The target is a DUF3617 family protein from Hyphomicrobiales.

Target sequence: MVSAILATAEALPASAGQGRLPEALTGLWATEAASCAKPDNDDRVEITRDRIEFFAASCRIDALRQTKAGDYRMDETCEAEGEADAIAGRLIVKGRDRIEIRQGETRHALLRCPKPAAAARSNLQ

Starting nanobody, numbered sequentially along its chain: DVQLVESGGGLVQPGGSLRLSCAASESIPWWYSMAWYRQGPGEQRELVAVIRFAGVTKYADSVKGRFTISRDNAKNMVYLLMSNLRPEDTAVYYCNRRGKDPWGQGTQVTVSS

Predicted starting complex, target first:
Amino acid sequence: MVSAILATAEALPASAGQGRLPEALTGLWATEAASCAKPDNDDRVEITRDRIEFFAASCRIDALRQTKAGDYRMDETCEAEGEADAIAGRLIVKGRDRIEIRQGETRHALLRCPKPAAAARSNLQ
Amino acid sequence: DVQLVESGGGLVQPGGSLRLSCAASESIPWWYSMAWYRQGPGEQRELVAVIRFAGVTKYADSVKGRFTISRDNAKNMVYLLMSNLRPEDTAVYYCNRRGKDPWGQGTQVTVSS
Repeated sequence: MVSAILATAEALPASAGQGRLPEALTGLWATEAASCAKPDNDDRVEITRDRIEFFAASCRIDALRQTKAGDYRMDETCEAEGEADAIAGRLIVKGRDRIEIRQGETRHALLRCPKPAAAARSNLQ
Repeated sequence: DVQLVESGGGLVQPGGSLRLSCAASESIPWWYSMAWYRQGPGEQRELVAVIRFAGVTKYADSVKGRFTISRDNAKNMVYLLMSNLRPEDTAVYYCNRRGKDPWGQGTQVTVSS
């Protein structure tokens, strides 16, 4: 009886194995607009579908689960200062061009930087 | 160029508790590790606790379960909560960016009846 209920683990069919954020979230982000044009600023964050790159830390997204629209839970492996740690992370969409990334008690409120030559990525809902 | 000022030390009886504070003169990026070290009389400075990227903590075996390191990035503060103190915890305590110069003056903790 209980085992048959636990077989409904199919409720998370492929989420853990993909580790991929939506394409619409990829690109350059920063804590303030002025930093977007300053390539060496330490408040810039580059997001790819499977990585979040901070100034001095690189995080691979090993698993991703969306708990509701615009709310992503991430299992990350982050390398900083020559060492790697397993980190539980969260990305929350706050608006079309605004997100918050949380890691432990650390919060990063970020705004989207425009891309060179073409500002719009049409896949962000 | 970052100045670190330790405070909160004092004289305490065995079994007591103290909370050490470390104030940084400017923002320390959250991805840098911060650590507490201690140096007893005639001894070398030893690592006591470290708090790493995203709040991962590690402790020397001698203090594990009794000491807790934490940080508040918004206030540029690092803390060491020490409980169940023992005479061998007597030392000058320093906070530091994982062994990098310069060091602060430290704060004295004396555990004695």

All structures and effects here are computed predictions, and none is confirmed by experiment.

Trial 1. Does P29V make the binder stick better to the target?

Result: No, predicted binding is worse, and the starting design remains the current lead. The binder's Pro29, in CDR1, only grazes target Asp42, and the valine variant cannot be placed reliably. So slight a contact does not explain the loss.

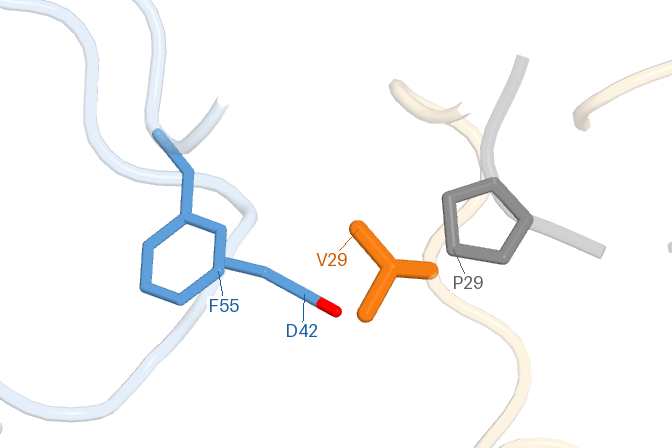
P29V near target Asp42 and Phe55, with the old side chain gray, the new one orange and target residues blue. These views use one predicted model apiece and draw its polar contacts as dashes; the text follows the consensus of the predictions, so the two can differ.

Trial 2. Would Y32F/S33F/V56I/R98F make binding worse or better?

Result: Much worse, the prediction says, with no dependable pose. In the current lead, Ser33 hydrogen-bonds to target Glu81 and Tyr32 brushes it, Val56 rests on target Asp85, and Arg98 in CDR3 forms a salt bridge with target Glu83. Replacing polar groups with greasy ones probably suits this acidic patch poorly, though no single edit can be blamed.

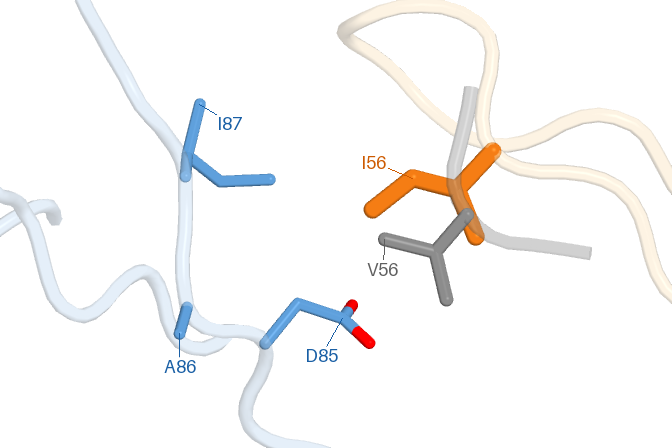
V56I beside target Asp85, Ala86 and Ile87.

Trial 3. Does Y32F/F53Y/V56E/R98K give a better or a worse binder?

Result: A far worse binder in the model, and its position is uncertain. The binder's Phe53, in CDR2, fills a largely nonpolar pocket lined by target Phe54, Ala57, Cys59, Cys78, Ala80 and Gln103. Tyrosine may bury a hydroxyl there, while glutamate at binder position 56 could repel target Asp85. The other edits are milder, and Lys98 keeps its charge.

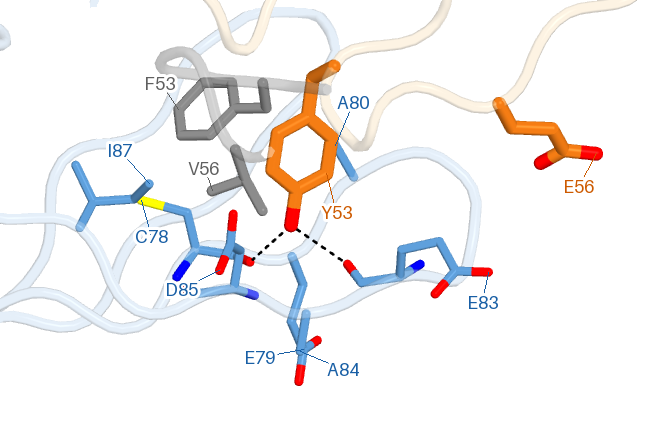
F53Y and V56E among target Cys78, Ala80, Asp85 and Ile87.

Trial 4. Is the binder's grip improved by W30S/Y32G/S33N/F53L?

Result: No, it is predicted to weaken, and no clear pose emerges. The binder's Trp30 lies against target Phe54 and His108, a surface that serine is too small to cover. That is a plausible cause, but the same variant also removes the Tyr32 ring and alters the binder residues facing target Glu81 and the pocket.

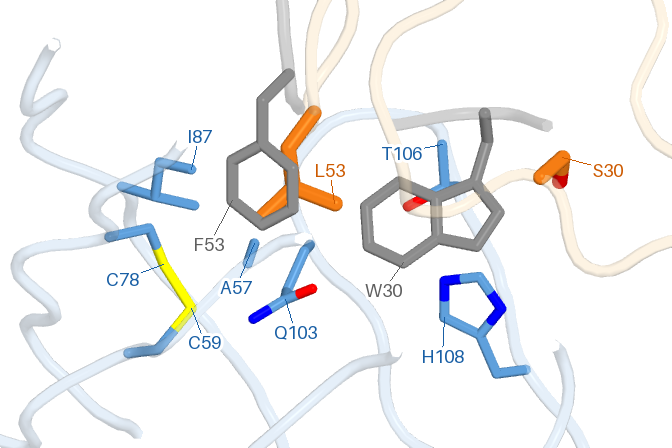
F53L and W30S near target Cys78, Ile87 and His108.

Trial 5. Would W31Y/G55E weaken or strengthen binding?

Result: Neither; computed binding stays about level, and the current lead is kept. Like the tryptophan before it, the binder's Tyr31 packs against target Asp42, Phe55 and Ala56, and it adds a hydrogen bond to Asp42. Binder Gly55 has no lasting contact, and its replacement just reaches target Glu105 and Thr106. Either both edits matter little here or their effects cancel.

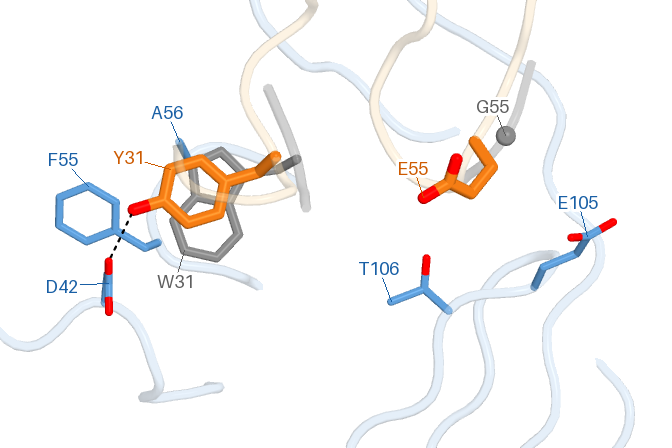
W31Y and G55E with target Asp42, Phe55, Ala56, Glu105 and Thr106.

Trial 6. Does F53T turn this into a better or a worse binder?

Result: A much worse one by prediction, with no trustworthy pose. This lone edit shows how much depends on binder position 53. Threonine is short and partly polar, so it probably leaves unfilled the space that phenylalanine occupies among target Phe54, Cys78 and Ala80.

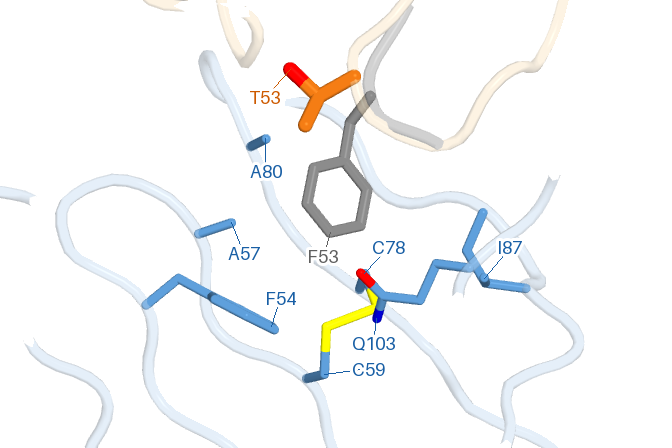
F53T laid onto the earlier design's pose, near target Phe54, Cys59, Cys78 and Ala80.

Trial 7. Does R52P/F53T help the binder hold the target?

Result: No, modelled binding is worse and the placement is unresolved. The binder's Arg52 forms salt bridges with target Glu83 and Asp85 and hydrogen-bonds to the backbone of target Ala80; proline can do neither. The drop is smaller than with F53T alone, but without a reliable pose for either variant, that is weak evidence that proline helps.

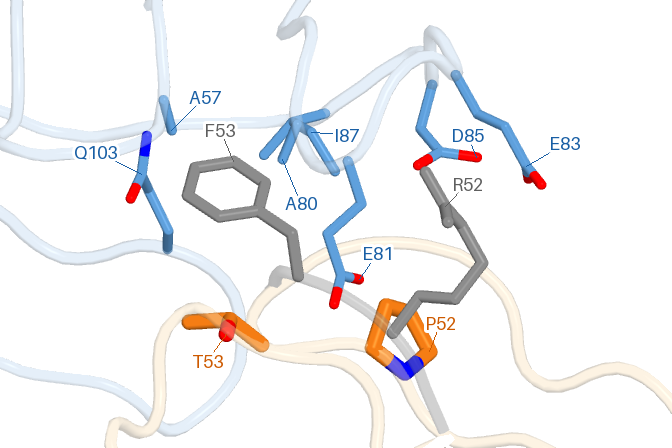
F53T and R52P laid onto the earlier design's pose, near target Ala80, Glu83 and Asp85.

Trial 8. Would W30L leave binding worse or better?

Result: Worse, according to the model, which finds no convincing pose. Leucine is hydrophobic but lacks the broad, flat ring that the binder's Trp30 lays against target Phe54 and His108. Since nothing else changes, this suggests that the site needs size or aromatic shape as well as greasiness.

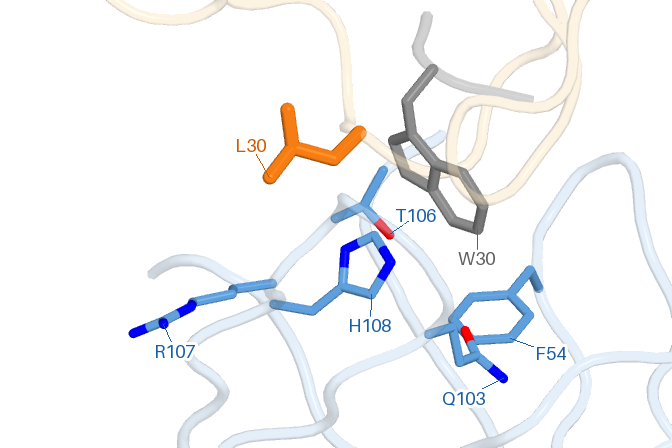
W30L beside target Phe54, Thr106 and His108.

Trial 9. Is the S27R/S33Q/F53L/G55E variant a better or a worse binder?

Result: A better binder in the prediction, and it becomes the current lead. Binder positions 27 and 55 previously have no steady partner; now Arg27 forms salt bridges with target Asp42 and Asp43, and Glu55 packs against target Glu105 and hydrogen-bonds to its backbone. Binder Gln33 holds target Glu81 through a backbone hydrogen bond, taking over from the serine. Binder Leu53 touches less of the pocket than phenylalanine, keeping target Cys78 and Ala80 and adding Ile87.

Unedited binder residues adjust too. Arg97 pairs with target Glu81, Trp30 reaches target Ala57, and Trp31 trades target Asp42 for Glu81, while Arg52 loses its bonds to target Ala80 and Glu83. Better charge matching may contribute, but the four edits share the credit.

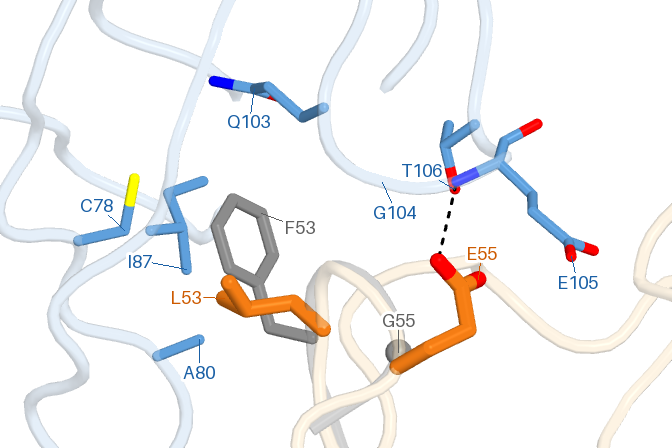
F53L and G55E with target Cys78, Ala80, Ile87 and Glu105.

Trial 10. Does Q33A make the binder stick better?

Result: No, expected binding is worse, so Gln33 stays. The binder's Ala33 keeps the backbone hydrogen bond to target Glu81, and binder Trp31 even regains target Asp42. These contacts do not account for the decline, although a longer polar side chain may simply suit the acidic surroundings better.

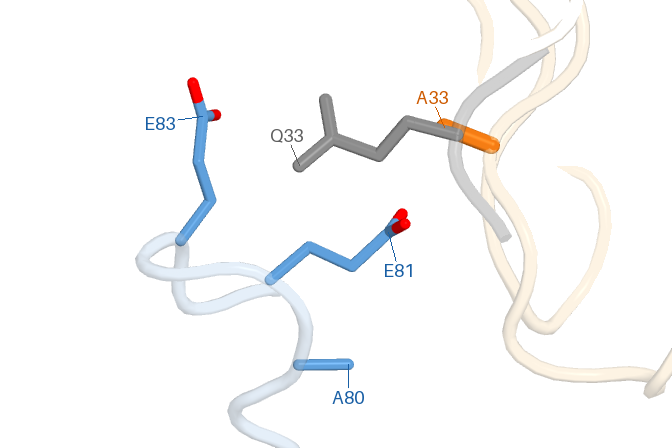
Q33A near target Ala80, Glu81 and Glu83.

Trial 11. Would P29Y/Y32F/R52S/E55I make binding worse or better?

Result: Far worse as modelled, with no settled pose. Serine cannot reproduce the salt bridge from the binder's Arg52 to target Asp85, and isoleucine lacks the polar tip with which binder Glu55 can bond to the backbone of target Glu105. These CDR2 losses are likelier causes than the edits to binder Pro29 and Tyr32, which hardly meet the target.

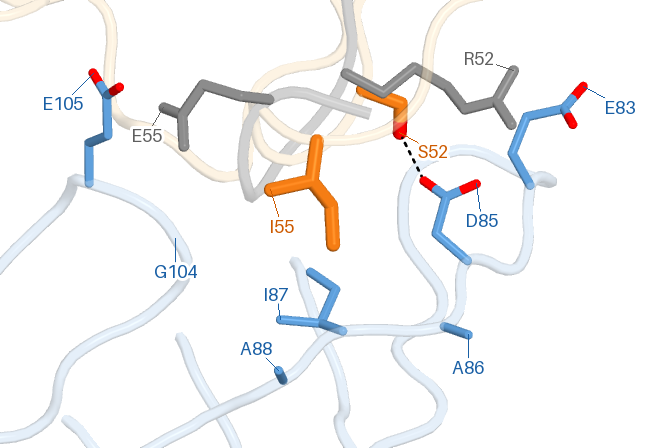
E55I and R52S near target Glu83, Asp85 and Glu105.

Trial 12. Does R27E/W30L produce a better or a worse binder?

Result: A far worse predicted binder, which cannot be docked with confidence. R27E puts a negative charge where the binder's arginine pairs with target Asp42 and Asp43. W30L, already unfavorable alone, removes the ring covering target Phe54, Ala57, Thr106 and His108. Repulsion probably compounds the lost packing.

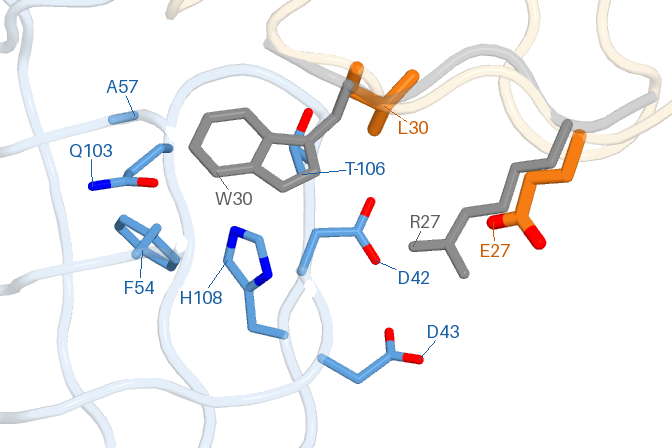
W30L and R27E laid onto the earlier design's pose, near target Asp42, Asp43, Phe54 and His108.

Trial 13. Does Q33F/L53W tighten the binder's hold?

Result: No, computed binding falls sharply and the pose is in doubt. Tryptophan may be too bulky for the space that the binder's Leu53 fills among target Cys78, Ala80 and Ile87. Phenylalanine at binder position 33 also sets a large nonpolar ring beside target Glu81, so either edit could be responsible.

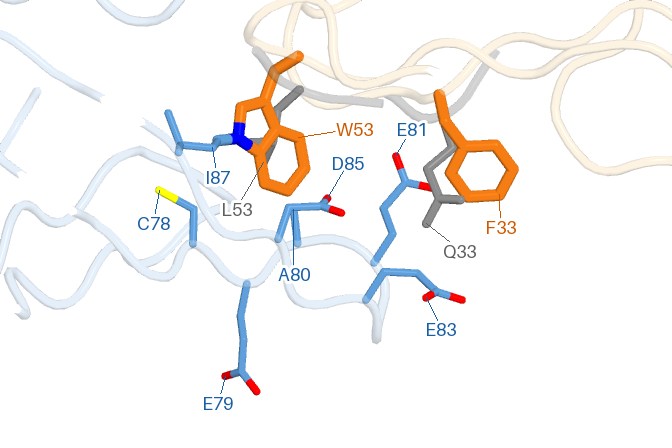
L53W and Q33F among target Cys78, Ala80, Glu81 and Ile87.

Trial 14. Would R27K/W30Y/W31F/E55Y weaken or strengthen binding?

Result: It is predicted to weaken it greatly, leaving no reliable pose. The first three edits look conservative, yet they shorten the binder's reach toward target Asp42 and Asp43 and shrink both CDR1 tryptophans, including Trp31 against target Phe55, Ala56 and Glu81. E55Y also replaces the binder residue bonded to target Glu105. Their separate costs are unknown.

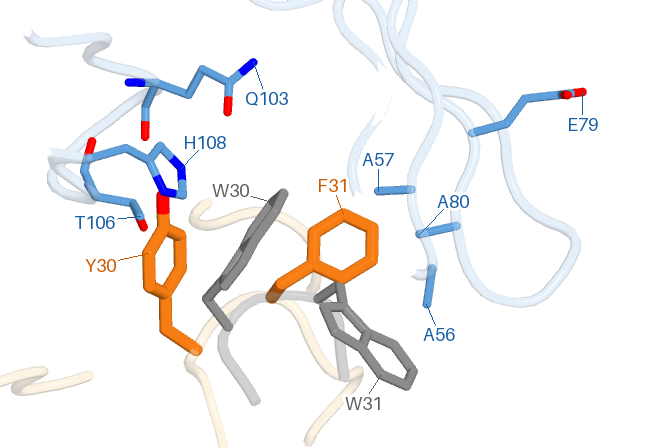
W30Y and W31F laid onto the earlier design's pose, near target Ala56, Ala57 and His108.

Trial 15. Does R27Y/P29V/R52D/R97S make a better or a worse binder?

Result: A much worse binder in the model, with no clear placement. The binder gives up the arginines that pair with target Asp42 and Asp43, Asp85, and Glu81, and its new Asp52 would face like charges. Stripping positive charge probably hurts against so acidic a surface, and P29V is already unfavorable alone.

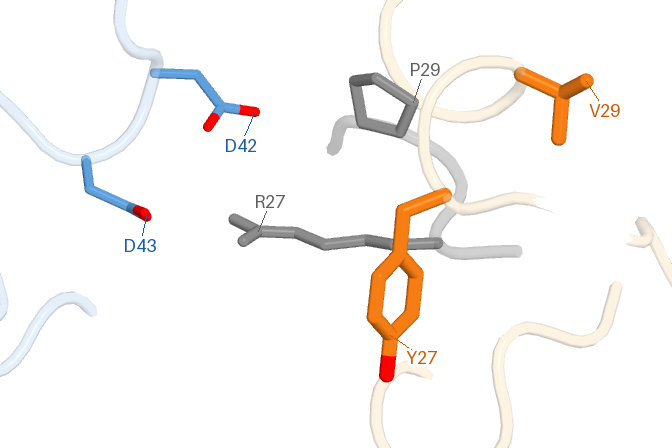
R27Y and P29V laid onto the earlier design's pose, beside target Asp42 and Asp43.

Trial 16. Does Q33N/L53W improve binding?

Result: No, predicted binding is far worse, again without a firm pose. Asparagine keeps an amide at binder position 33, near target Glu81, yet the outcome resembles that of Q33F/L53W. Suspicion falls on the shared tryptophan crowding target Cys78 and Ile87, though shortening the glutamine may also cost something.

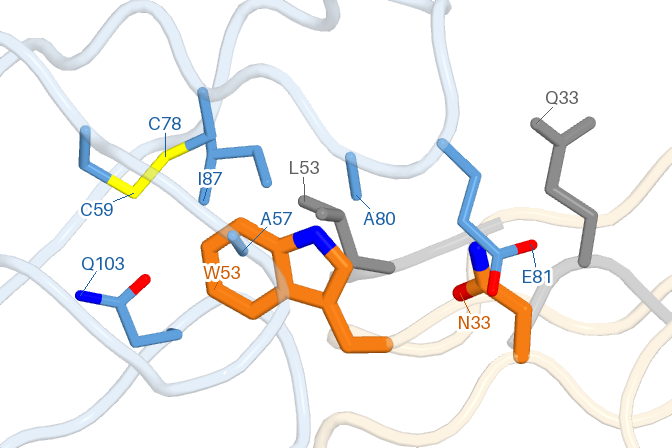
L53W and Q33N near target Cys78, Ala80, Glu81 and Ile87.

Trial 17. Would R27Y/W30P/A54S/R97Q make binding worse or better?

Result: Much worse by computation, and the binder's location is uncertain. The edits remove the arginines paired with target Asp42, Asp43 and Glu81, along with the ring lying on target Phe54 and His108. Serine also adds polarity where the binder's Ala54 nestles against target Ile87 and Gln103. Any of these could contribute.

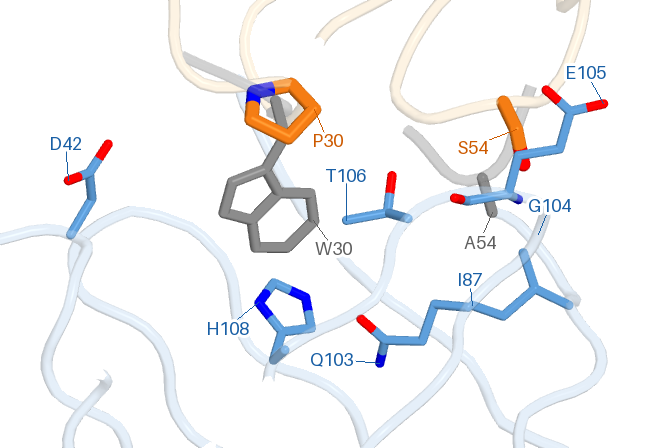
W30P and A54S laid onto the earlier design's pose, near target Ile87, Gln103 and His108.

Trial 18. Does W31Y turn this into a better or a worse binder?

Result: A better predicted binder, and it becomes the current lead. The binder's Trp31 touches target Phe55, Ala56 and Glu81, whereas Tyr31 keeps only Ala56. Binder Glu55 gains target Gly104, but binder Arg27 lets go of target Asp43 and binder Leu53 of target Ala80. The contacts do not explain the gain. The same edit brings no net benefit alongside G55E in trial 5, so its value may depend on the surrounding sequence.

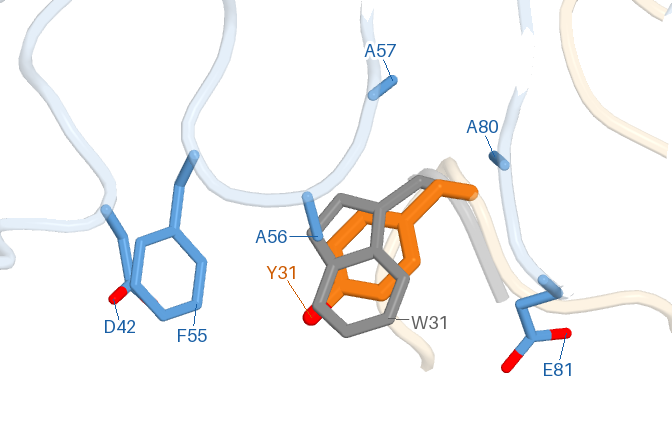
W31Y beside target Phe55, Ala56 and Glu81.

Trial 19. Does P29K/K100R make the binder stick better to the target?

Result: Yes, predicted binding improves, and this becomes the current lead. Neither binder position has a steady contact beforehand. Now Lys29 forms a salt bridge with target Asp42, which binder Arg27 releases, and Arg100 in CDR3 grazes target Glu81. Target Glu83 gains packing from binder Gln33 and a salt bridge from binder Arg52, while binder Glu55 leaves target Gly104. Lysine offers a charge that neither proline nor valine has, a plausible source of the gain, though it is not tested apart from K100R.

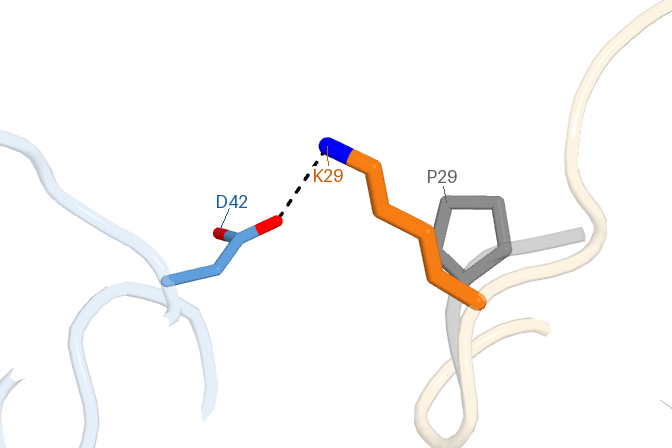
P29K beside target Asp42.

This is the best design overall, carrying S27R/P29K/W31Y/S33Q/F53L/G55E/K100R. It is predicted to bind far better than the starting design, and its interface is modelled with confidence.

Final sequence: DVQLVESGGGLVQPGGSLRLSCAASERIKWYYQMAWYRQGPGEQRELVAVIRLAEVTKYADSVKGRFTISRDNAKNMVYLLMSNLRPEDTAVYYCNRRGRDPWGQGTQVTVSS

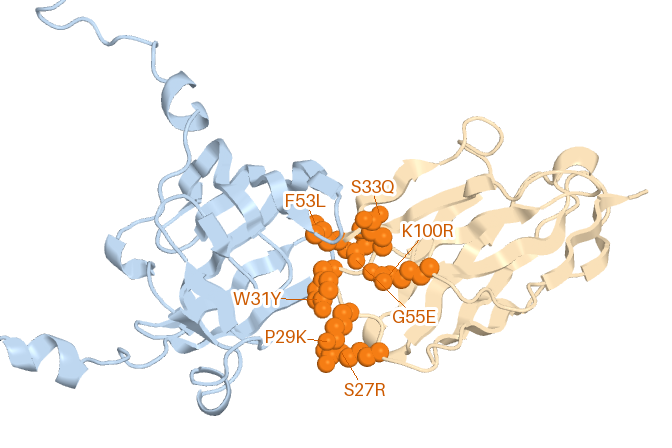
The final complex, with the target pale blue, the binder pale orange and side chains that differ from the start shown as orange spheres.

The predictions favor a binder that combines well-fitted nonpolar packing with positive charge facing the target's acidic residues. For packing, they favor tryptophan at binder position 30 against target Phe54, Ala57, Thr106 and His108, and tyrosine at 31 against target Ala56 and Glu81. Binder position 53 suits leucine or phenylalanine in the pocket by target Cys78, with binder Ala54 against target Ile87 and Gln103, and binder Val56 on target Asp85.

For charge, they favor binder Arg52 facing target Glu83 and Asp85, Arg97 facing Glu81, and Arg98 facing Glu83. Target Asp42 takes a basic partner in CDR1, first Arg27 and finally Lys29. Polar side chains complete the binder's interface, with Gln33 hydrogen-bonding to target Glu81 and Glu55 to the backbone of target Glu105.

The predictions argue against shrinking binder Trp30 or placing valine at 29, alanine at 33 or threonine at 53. Less certainly, since the evidence comes from combined edits, they also disfavor tryptophan at binder position 53, phenylalanine at 33, losing the interface arginines, and pointing acidic side chains at the target's carboxylates.